# Designing an Antibody Against the RimP N-Terminal Domain

The target is a Mycoplasmopsis protein containing the N-terminal domain of ribosome maturation factor RimP.

Target sequence: MDYKKMLSDKFGDLILSAKQTNTFGKTLEVVVDFTDLKKVEEISKEISEFLDSQDWFSDEYFLEVLSKGEDIEISIQNISNYIGKDLKIFFAKSFEGNESIIAKLLDTNEEEIKVQWNKKGNIRKISLKKDAIQKIEKYIKF

The site combines a loop (F91 and K93 to G97), two strands and their connecting turn (within W117 to K129), and the helical residue A132. The binder is an antibody Fv.

Starting sequences: VH: QVQLQQPGAELVQPGTSVRLSCKASGYTFDDGWMHWVKQRPGQGLEWIGEILPGFDIINYNEKFKTKATLTVDKSSSTAYMQLSSLTSEDSAVYYCTRQDSLTGYFDYWGQGTLVTVSA VL: DIQMTQSPASLSASVGETVTITCRASGNIGKALAWYQQKQGKSPQLLVYNINKLEDGVPSRFSGSESGTQYSLKINSLQPEDFGSYYCQHIRREPLTFGSGTKLELK

Folding the sequences together gives this model.
């Protein structure tokens, strides 16, 4: 299915890309032409409502809507403000075969972050060294 | 083919430490969690802890947090578990076992090392 | 911590009989349950994962099921190679605890 064309027919040029990924099951990943996270949140609600009206979009799909730019990237040195939040964490090398994971930030110190990772229903608490992390993005779950 | 090689036995004295080895082959060592499991004679299985070699991430069962220390040597694809301050309660077979990255369960096991702590 | 209460502790049966071993979880483990077989003097071997999925090479006479927090391993028409010890395990969250085991012995 051409997800970008379908979403662009509804939302126009705001849709920069749309693809299915398997980050944690069936995920529709959409990149929108906003850098303002409040606007991304607003359009994400509209996209979610549109998709909920579609026969092919089932409960088994997750929706991930991303900004095009740097506004969603979190400084790892200042990450303590995000304790309790879900984050998208990118690794410079494969982490159990993944380029990135979605995890809840539990705690942080100067060298590490502690996260709770929901590995397909299996809950893991792991401590990640900050120098093993390529970047961290805000994650908006719908 | 995945293989986990462990020495068959270690005879040790109380109060000392021992380092058990588990040499892995047939898969990407850095990407796979290695787990350690204790089995006392005639008893069940106890999960000790896990290590992810590529990231040096270690989780312990709290019961074993001060007894066991997990490490790896990535260049030789070898996992290690050191047991400290040995007592007769530490006499057991110790298995290393691999977590299957697809299912999350322990699909390959070493043959086990019998540790005997003698007075 | 989630505990796995396994029963029976031992079971005697004849070749050709059908037996059932159970585990009860002290908390919600979802589908994160496995069964292992350990023959005398050998390492454990994975039999069943995710409650009812057979590992490659495991005969279809083995089956797993669930009811609430209770999980069962059923062995239809026992064969001589099926005697040994059986363990359940959850992998829901650390610690990844095992049941106490069931010795299945030839009557």
């Amino acid at each position: 299915m051409d997800y970008k064309k379908m979403l662009s027919d509804k939302f126009g040029d705001l849709i920069l890309s749309a693809k299915q990924t398997n980050t944690f099951g069936k995920t529709l990943e959409v990149v929108v032409d906003f850098t303002d996270l409040k606007k991304v949140e607003e359009i994400s609600k509209e996209i979610s409502e549109f998709l909920d009206s579609q026969d092919w979009f089932s409960d088994e799909y997750f929706l991930e809507v991303l900004s095009k730019g740097e506004d969603i990237e979190i400084s790892i040195q200042n990450i303590s403000n995000y304790i309790g939040k879900d984050l998208k964490i990118f690794f410079a090398k494969s982490f159990e075969g993944n380029e990135s994971i979605i995890a809840k930030l539990l705690d942080t110190n100067e060298e590490e972050i502690k996260v709770q990772w929901n590995k397909k229903g299996n809950i893991r608490k792991i401590s990640l060294k900050k120098d093993a992390i390529q970047k961290i993005e805000k994650y908006i779950k719908f | 083919q995945v293989q986990l090689q462990q020495p068959g036995a270690e005879l040790v004295q109380p109060g000392t430490s021992v380092r058990l080895s588990c040499k892995a082959s047939g898969y990407t060592f850095d990407d796979g969690w290695m787990h350690w499991v204790k089995q006392r004679p005639g008893q069940g299985l106890e999960w000790i802890g896990e290590i992810l070699p590529g990231f040096d991430i270690i989780n312990y069962n709290e019961k074993f947090k001060t007894k066991a220390t997990l490490t790896v040597d990535k260049s030789s694809s070898t996992a290690y578990m050191q047991l400290s301050s040995l007592t007769s309660e530490d006499s057991a077979v110790y298995y290393c076992t691999r977590q299957d990255s697809l299912t999350g369960y322990f699909d390959y096991w070493g043959q086990g090392t019998l540790v005997t702590v003698s007075a | 911590d989630i505990q796995m209460t396994q029963s029976p502790a031992s079971l005697s049966a004849s070749v050709g009989e059908t037996v059932t071993i159970t585990c009860r979880a002290s908390g919600n483990i979802g589908k994160a349950l496995a069964w292992y077989q350990q023959k005398q003097g050998k390492s454990p071997q994975l039999l069943v994962y995710n409650i009812n999925k057979l590992e490659d090479g495991v005969p279809s006479r083995f089956s797993g099921s669930e009811s609430g927090t209770q999980y069962s391993l059923k062995i239809n028409s026992l064969q001589p190679e099926d005697f040994g010890s059986y363990y359940c395990q959850h992998i829901r969250r650390e610690p990844l605890t095992f049941g106490s085991g069931t010795k299945l012995e030839l009557k």

Binder residues carry a VH or VL label, and unlabelled residues belong to the target. Numbering runs sequentially along each chain instead of following an antibody scheme. Nothing here was measured: every structure and outcome is a computed prediction. Each candidate is built on the current lead and compared with it.

## 1. VH W33F + VL A32V

Problem: Is VH W33F + VL A32V, in CDR-H1 and CDR-L1, bad news for binding?

Solution: No, predicted binding rises. VH W33 hydrogen-bonds to E96 and rests against E96 and I126, whereas phenylalanine gives up the bond and lies against E96 and R124. VL A32 only grazes N122, while valine meets G121. VH D31 also gains contacts along the target loop. The pair may fit both sides of the site more closely, and both edits enter the current lead.

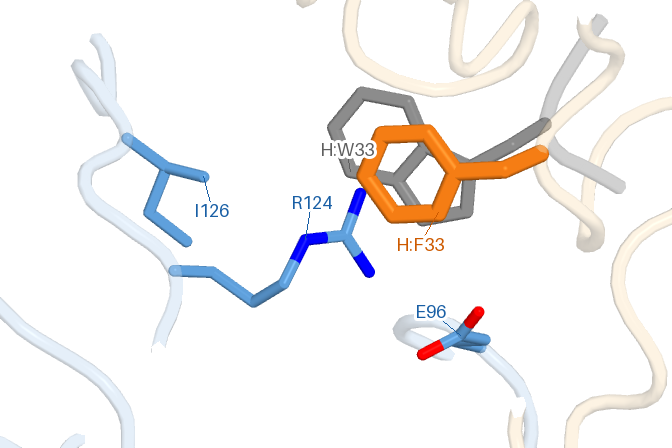
VH W33F beside E96, R124 and I126, with the old side chain gray, the new one orange and target residues blue. Throughout, dashed lines are the polar contacts of just the one model drawn; the text counts only contacts that most of the models share.

## 2. VH I57F + VH S101P

Problem: Is VH I57F + VH S101P, in CDR-H2 and CDR-H3, likely to make the binder stickier?

Solution: No, it is predicted to be far less sticky. VH I57 touches both F95 and I126, but phenylalanine leaves F95 for I126 and S127. Proline keeps the contacts of VH S101 with E96 and K119. The lost hydrophobic bridge or a stiffer CDR-H3 could be responsible.

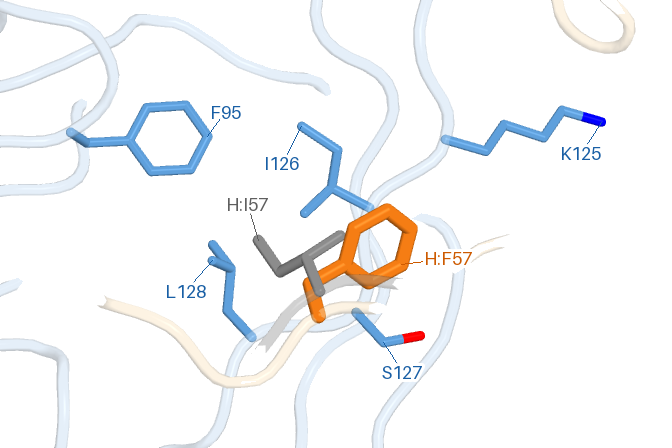
VH I57F with F95 and K125 to L128.

## 3. VH D31S + VH S101G

Problem: Classify VH D31S + VH S101G, in CDR-H1 and CDR-H3, as affinity-enhancing, affinity-reducing or neutral.

Solution: Affinity-reducing, by prediction. VH D31 hydrogen-bonds to S94 and the backbone of E96 and G97. Serine keeps only contact with S94 and a backbone-to-backbone bond with E96. Glycine at VH 101 retains the backbone bond to K119 but loses E96. The hold on the loop probably loosens, despite a new salt bridge between VH D56 and K129.

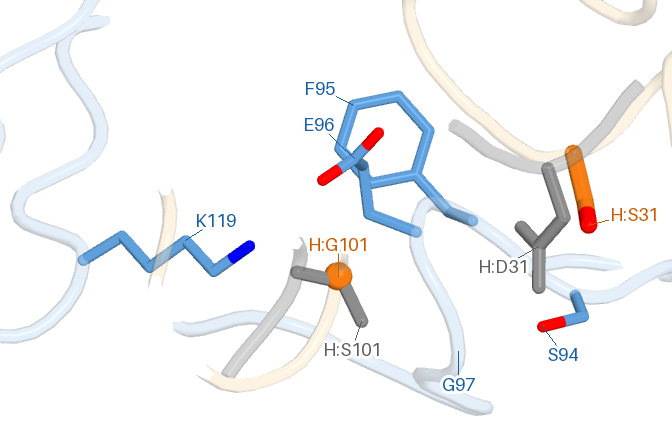
VH D31S + VH S101G with S94 to G97 and K119.

## 4. VH F33Y + VL R92F

Problem: How does VH F33Y + VL R92F, in CDR-H1 and CDR-L3, change binding?

Solution: It sharply erodes predicted binding. In the current lead, VH F33 lies against E96 and R124, while VL R92 bonds to the backbone of G121 and I123. The candidate cannot be placed reliably on the target, so there are no new contacts to explain the loss.

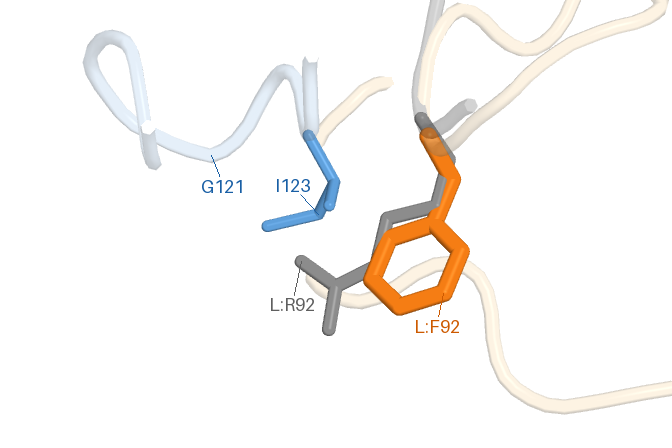
VL R92F with G121 and I123.

## 5. VH D31S + VL I91T

Problem: Predict the consequence of VH D31S + VL I91T, in CDR-H1 and CDR-L3, for target engagement.

Solution: Probably weaker engagement. Serine again drops the side-chain bonds of VH D31. At VL 91, threonine trades isoleucine's snug contact with N122 for hydrogen bonds to N122 and R124. The salt bridge from VH E50 to R124 also disappears, so the new contacts apparently do not repay the losses.

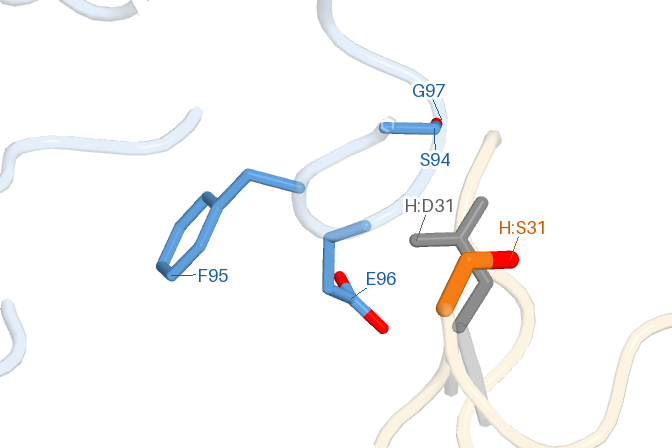
VH D31S with S94 to G97.

## 6. VL V32Q + VL R92N

Problem: Does VL V32Q + VL R92N, in CDR-L1 and CDR-L3, spell trouble for binding?

Solution: Yes, predicted binding suffers badly. Glutamine at VL 32 stays against G121 and adds a bond to the K120 backbone. Asparagine preserves the hydrogen bonds of VL R92 but no longer lies along I123. VH F33 loses R124, and VH Q99 loses N122. Hydrogen bonds alone may not replace arginine's long, partly nonpolar side chain.

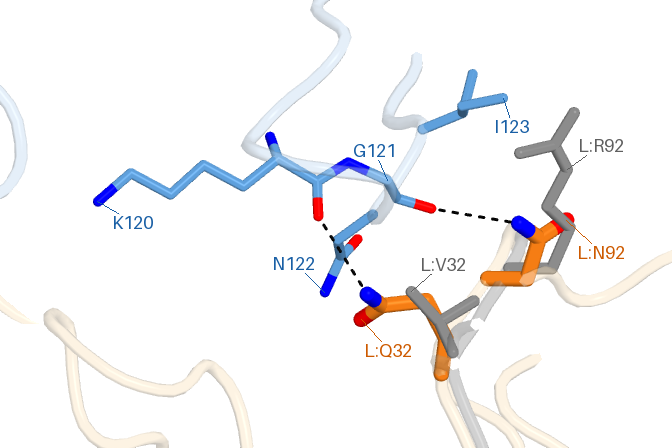
VL V32Q + VL R92N with K120 to I123.

## 7. VH N59F + VL R92T

Problem: Is VH N59F + VL R92T, in CDR-H2 and CDR-L3, likely to tighten the binder's grip?

Solution: No, the predicted grip is much weaker. VH N59 only brushes K125 and I126, and phenylalanine settles against I126. However, threonine at VL 92 keeps just the backbone pairing with I123, losing the G121 bond and the side-chain contact. It may be too short to do arginine's work.

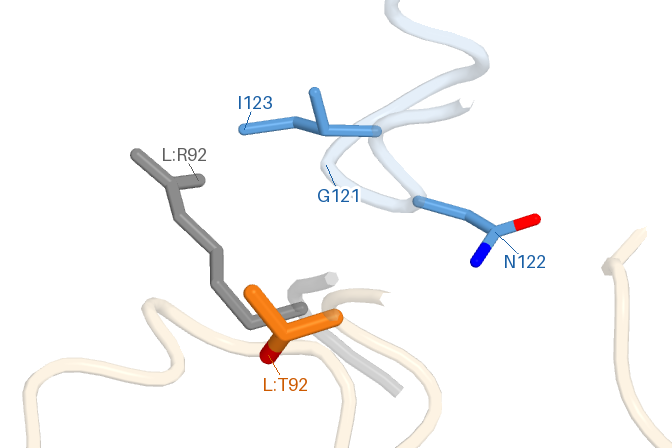
VL R92T with G121, N122 and I123.

## 8. VH D31Q + VL E94D

Problem: Is VH D31Q + VL E94D, in CDR-H1 and CDR-L3, affinity-enhancing, affinity-reducing or neutral?

Solution: It is modelled as affinity-reducing. Like serine, glutamine at VH 31 touches S94 without reproducing aspartate's side-chain bonds. VL E94 forms a salt bridge with R124, whereas the shorter aspartate only skims I123. This suggests that reach matters as well as charge.

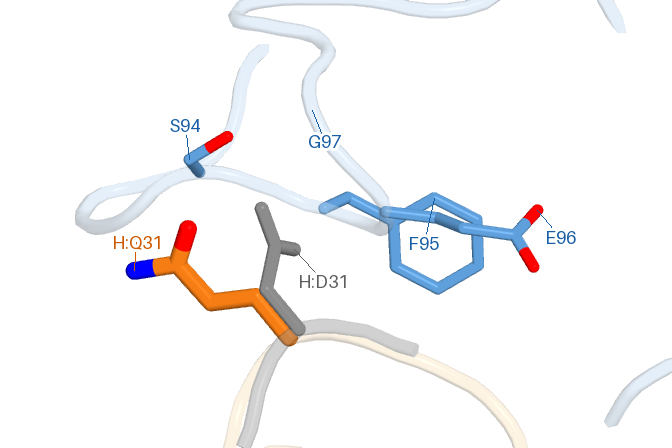
VH D31Q with S94 to G97.

## 9. VH N59F + VL I91L

Problem: What does VH N59F + VL I91L, in CDR-H2 and CDR-L3, do to binding?

Solution: It greatly erodes predicted binding. This time phenylalanine at VH 59 finds no lasting partner. Leucine keeps the backbone bond from VL 91 to N122 but loses isoleucine's close fit there, and VH D31 loses part of its hold on the loop. Even an isomer may have the wrong shape, though neither edit is tested alone.

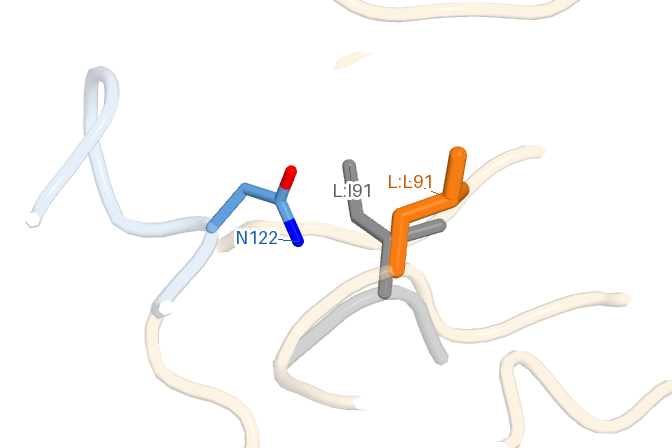
VL I91L with N122.

## 10. VH F55D + VH L102N

Problem: Predict target engagement after VH F55D + VH L102N, in CDR-H2 and CDR-H3.

Solution: Probably far weaker engagement, with no dependable bound structure to inspect. In the current lead, VH F55 nestles among F91, K93, S94, F95 and A132, while VH L102 merely skims K119 and K120. Putting a small charged group into that largely hydrophobic patch is the likelier cause.

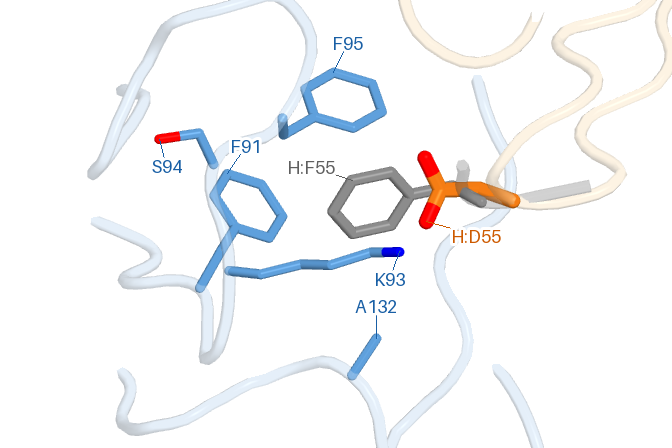
VH F55D with F91, K93, S94, F95 and A132.

## 11. VH F33Y + VH S101G

Problem: Is VH F33Y + VH S101G, in CDR-H1 and CDR-H3, bad news for binding?

Solution: Yes, predicted binding falls steeply. Tyrosine keeps the contacts of VH F33 with E96 and R124, while glycine at VH 101 again loses E96. VH D31 lets go of S94 and the E96 backbone. The added hydroxyl may disturb the fit nearby, but the contacts do not settle this.

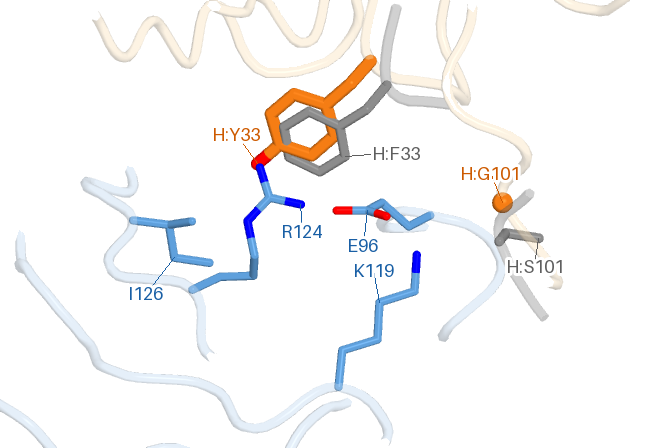
VH F33Y + VH S101G with E96, K119, R124 and I126.

## 12. VH S101N + VL I91E

Problem: Should VH S101N + VL I91E, in CDR-H3 and CDR-L3, make the binder stickier?

Solution: No, it is expected to be less sticky. Asparagine preserves the contacts of VH S101 with E96 and K119. Glutamate at VL 91 gives up isoleucine's bond and close fit with N122, and VH Q99 also loses N122. A poorer hold on that turn plausibly explains the decline.

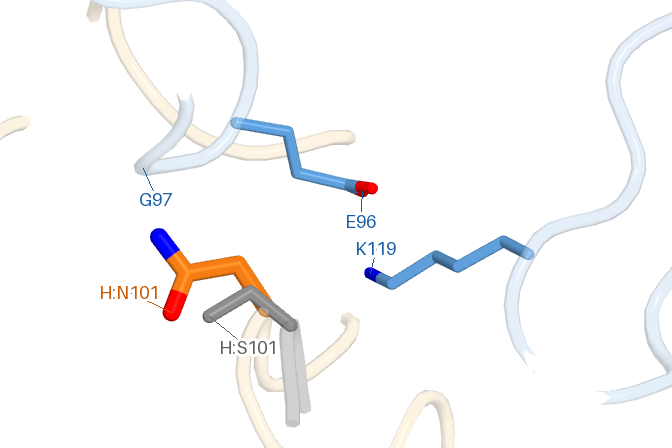
VH S101N with E96, G97 and K119.

## 13. VH Q99E + VL R93Y

Problem: Classify the effect of VH Q99E + VL R93Y, in CDR-H3 and CDR-L3, on affinity.

Solution: Affinity-enhancing, by prediction. VH Q99 hydrogen-bonds to N122 and R124, whereas glutamate forms salt bridges with K119 and R124, apparently outweighing its closeness to the acidic E96. VL R93 hardly reaches I123, but tyrosine lies against it. VH L102 gains a backbone bond to K120. Either edit could contribute, and both join the current lead.

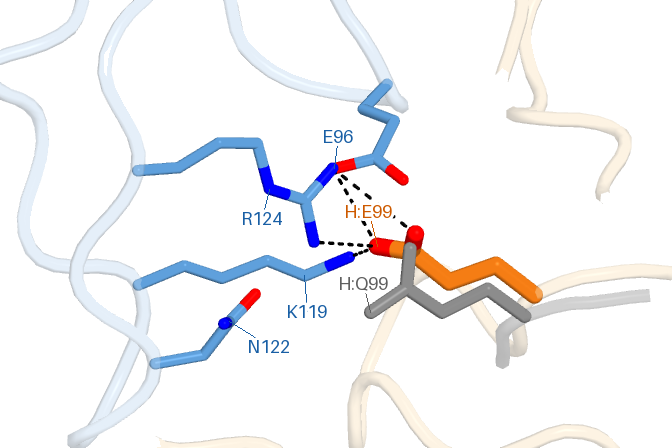
VH Q99E with E96, K119, N122 and R124.

## 14. VH E99R + VL R92L

Problem: Explain briefly how VH E99R + VL R92L, in CDR-H3 and CDR-L3, changes binding.

Solution: It severely erodes predicted binding. Arginine at VH 99 bonds to N122, but replaces the salt bridges with a positive charge beside R124. Leucine at VL 92 keeps the I123 contacts and gains a backbone bond to N122, yet loses G121. Both repulsion and that missing bond may contribute.

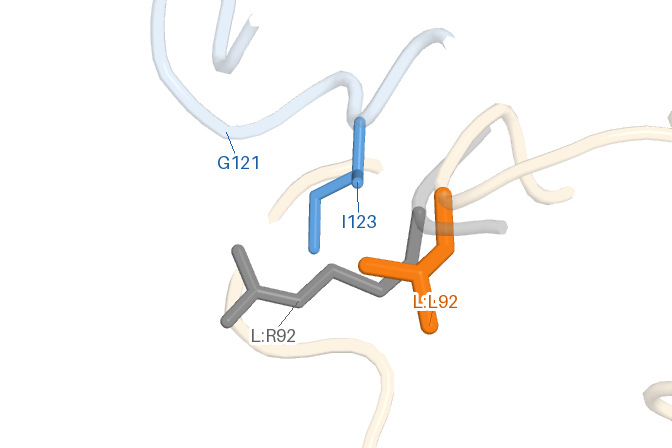
VL R92L with G121 and I123.

## 15. VH F33L + VH F55I

Problem: Predict the consequence of VH F33L + VH F55I, in CDR-H1 and CDR-H2, for engagement.

Solution: Probably much weaker engagement. Leucine at VH 33 still touches E96. Isoleucine at VH 55 retains F95 and A132 but loses F91, K93 and S94, and neighbouring VH G54 loses its backbone bond to K93. The patch seems to need a ring's breadth as well as hydrophobicity.

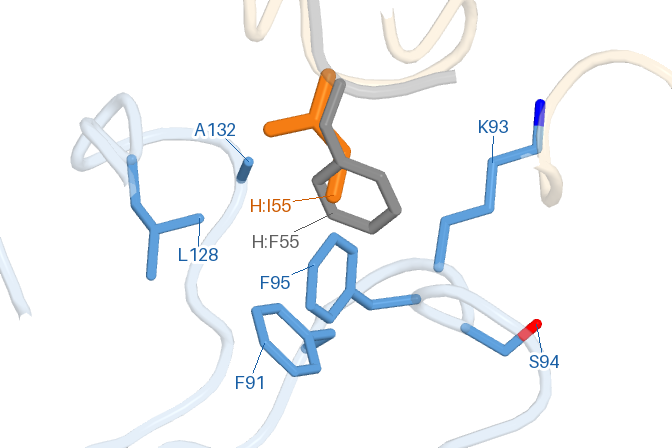
VH F55I with F91, K93 to F95, L128 and A132.

## 16. VH F33L + VL Y93N

Problem: Does VH F33L + VL Y93N, in CDR-H1 and CDR-L3, hurt binding?

Solution: Yes, predicted binding drops a long way. Leucine again keeps the E96 contact, but asparagine scarcely reaches I123, which VL Y93 covers. Hydrogen bonds to K119, N122 and K125 vanish elsewhere. Removing both rings may unsettle the wider interface.

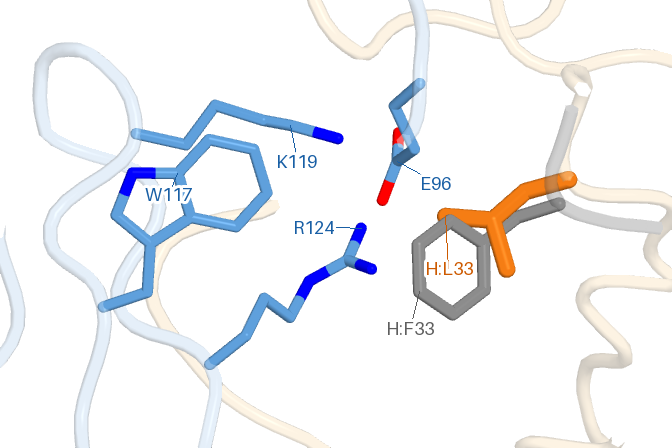
VH F33L with E96, W117, K119 and R124.

## 17. VH F55Y + VH E99L

Problem: Is VH F55Y + VH E99L, in CDR-H2 and CDR-H3, likely to make the binder stickier?

Solution: No, it is predicted to be less sticky. Tyrosine keeps most contacts of VH F55, losing S94 but bonding to the K93 backbone. Leucine at VH 99 makes no stable target contact, so the lost salt bridges with K119 and R124 are the likelier cost.

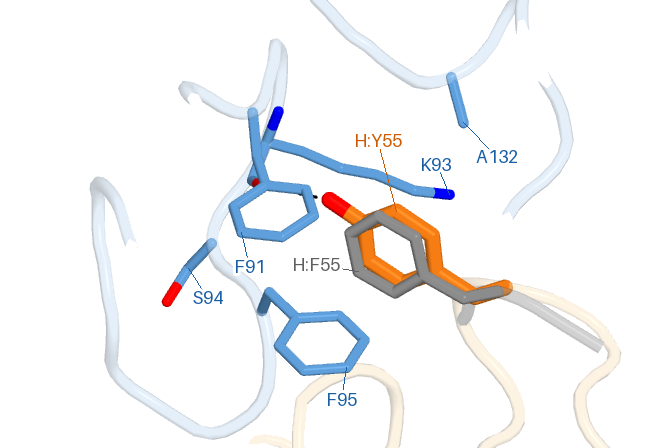
VH F55Y with F91, K93, S94, F95 and A132.

## What this target wants from a binder

The best design is candidate 13, carrying VH W33F + VL A32V + VH Q99E + VL R93Y. Its predicted binding is far better than the starting design's, and its interface is modelled with confidence.

Final sequences: VH: QVQLQQPGAELVQPGTSVRLSCKASGYTFDDGFMHWVKQRPGQGLEWIGEILPGFDIINYNEKFKTKATLTVDKSSSTAYMQLSSLTSEDSAVYYCTREDSLTGYFDYWGQGTLVTVSA VL: DIQMTQSPASLSASVGETVTITCRASGNIGKVLAWYQQKQGKSPQLLVYNINKLEDGVPSRFSGSESGTQYSLKINSLQPEDFGSYYCQHIRYEPLTFGSGTKLELK

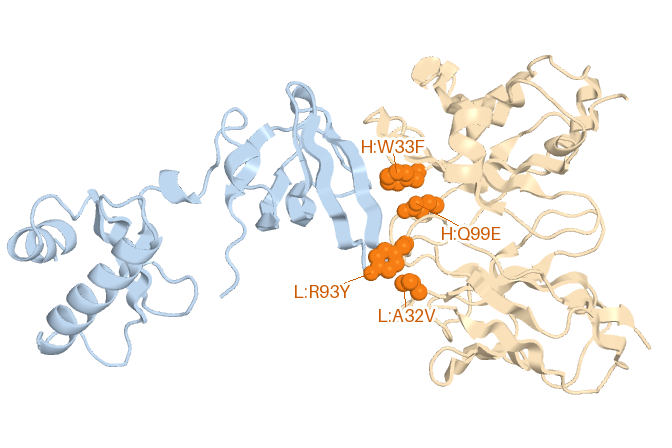
The final complex, with the target pale blue, the binder pale orange and the changed side chains as orange spheres.

Because edits come in pairs, individual preferences remain inferences. Along the target loop, the predictions favor aspartate at VH 31 for bonding to S94, E96 and G97, with phenylalanine at VH 33 and serine at VH 101 against E96. They favor an aromatic ring at VH 55, in the patch lined by F91, F95 and A132, and isoleucine at VH 57 spanning F95 and I126.

Along the strands and turn, they favor glutamate at VH 99 facing K119 and R124, supported by VH E50 at R124. VL V32 and VL I91 fit against G121 and N122. VL R92 both bonds to G121 and lies along I123, where VL Y93 adds its ring.

The predictions argue against tyrosine or leucine at VH 33, a nonaromatic residue at VH 55, phenylalanine at VH 59, and a positive or nonpolar residue at VH 99. Above all, they favor leaving VL R92 in place, since every candidate that replaces it fares far worse.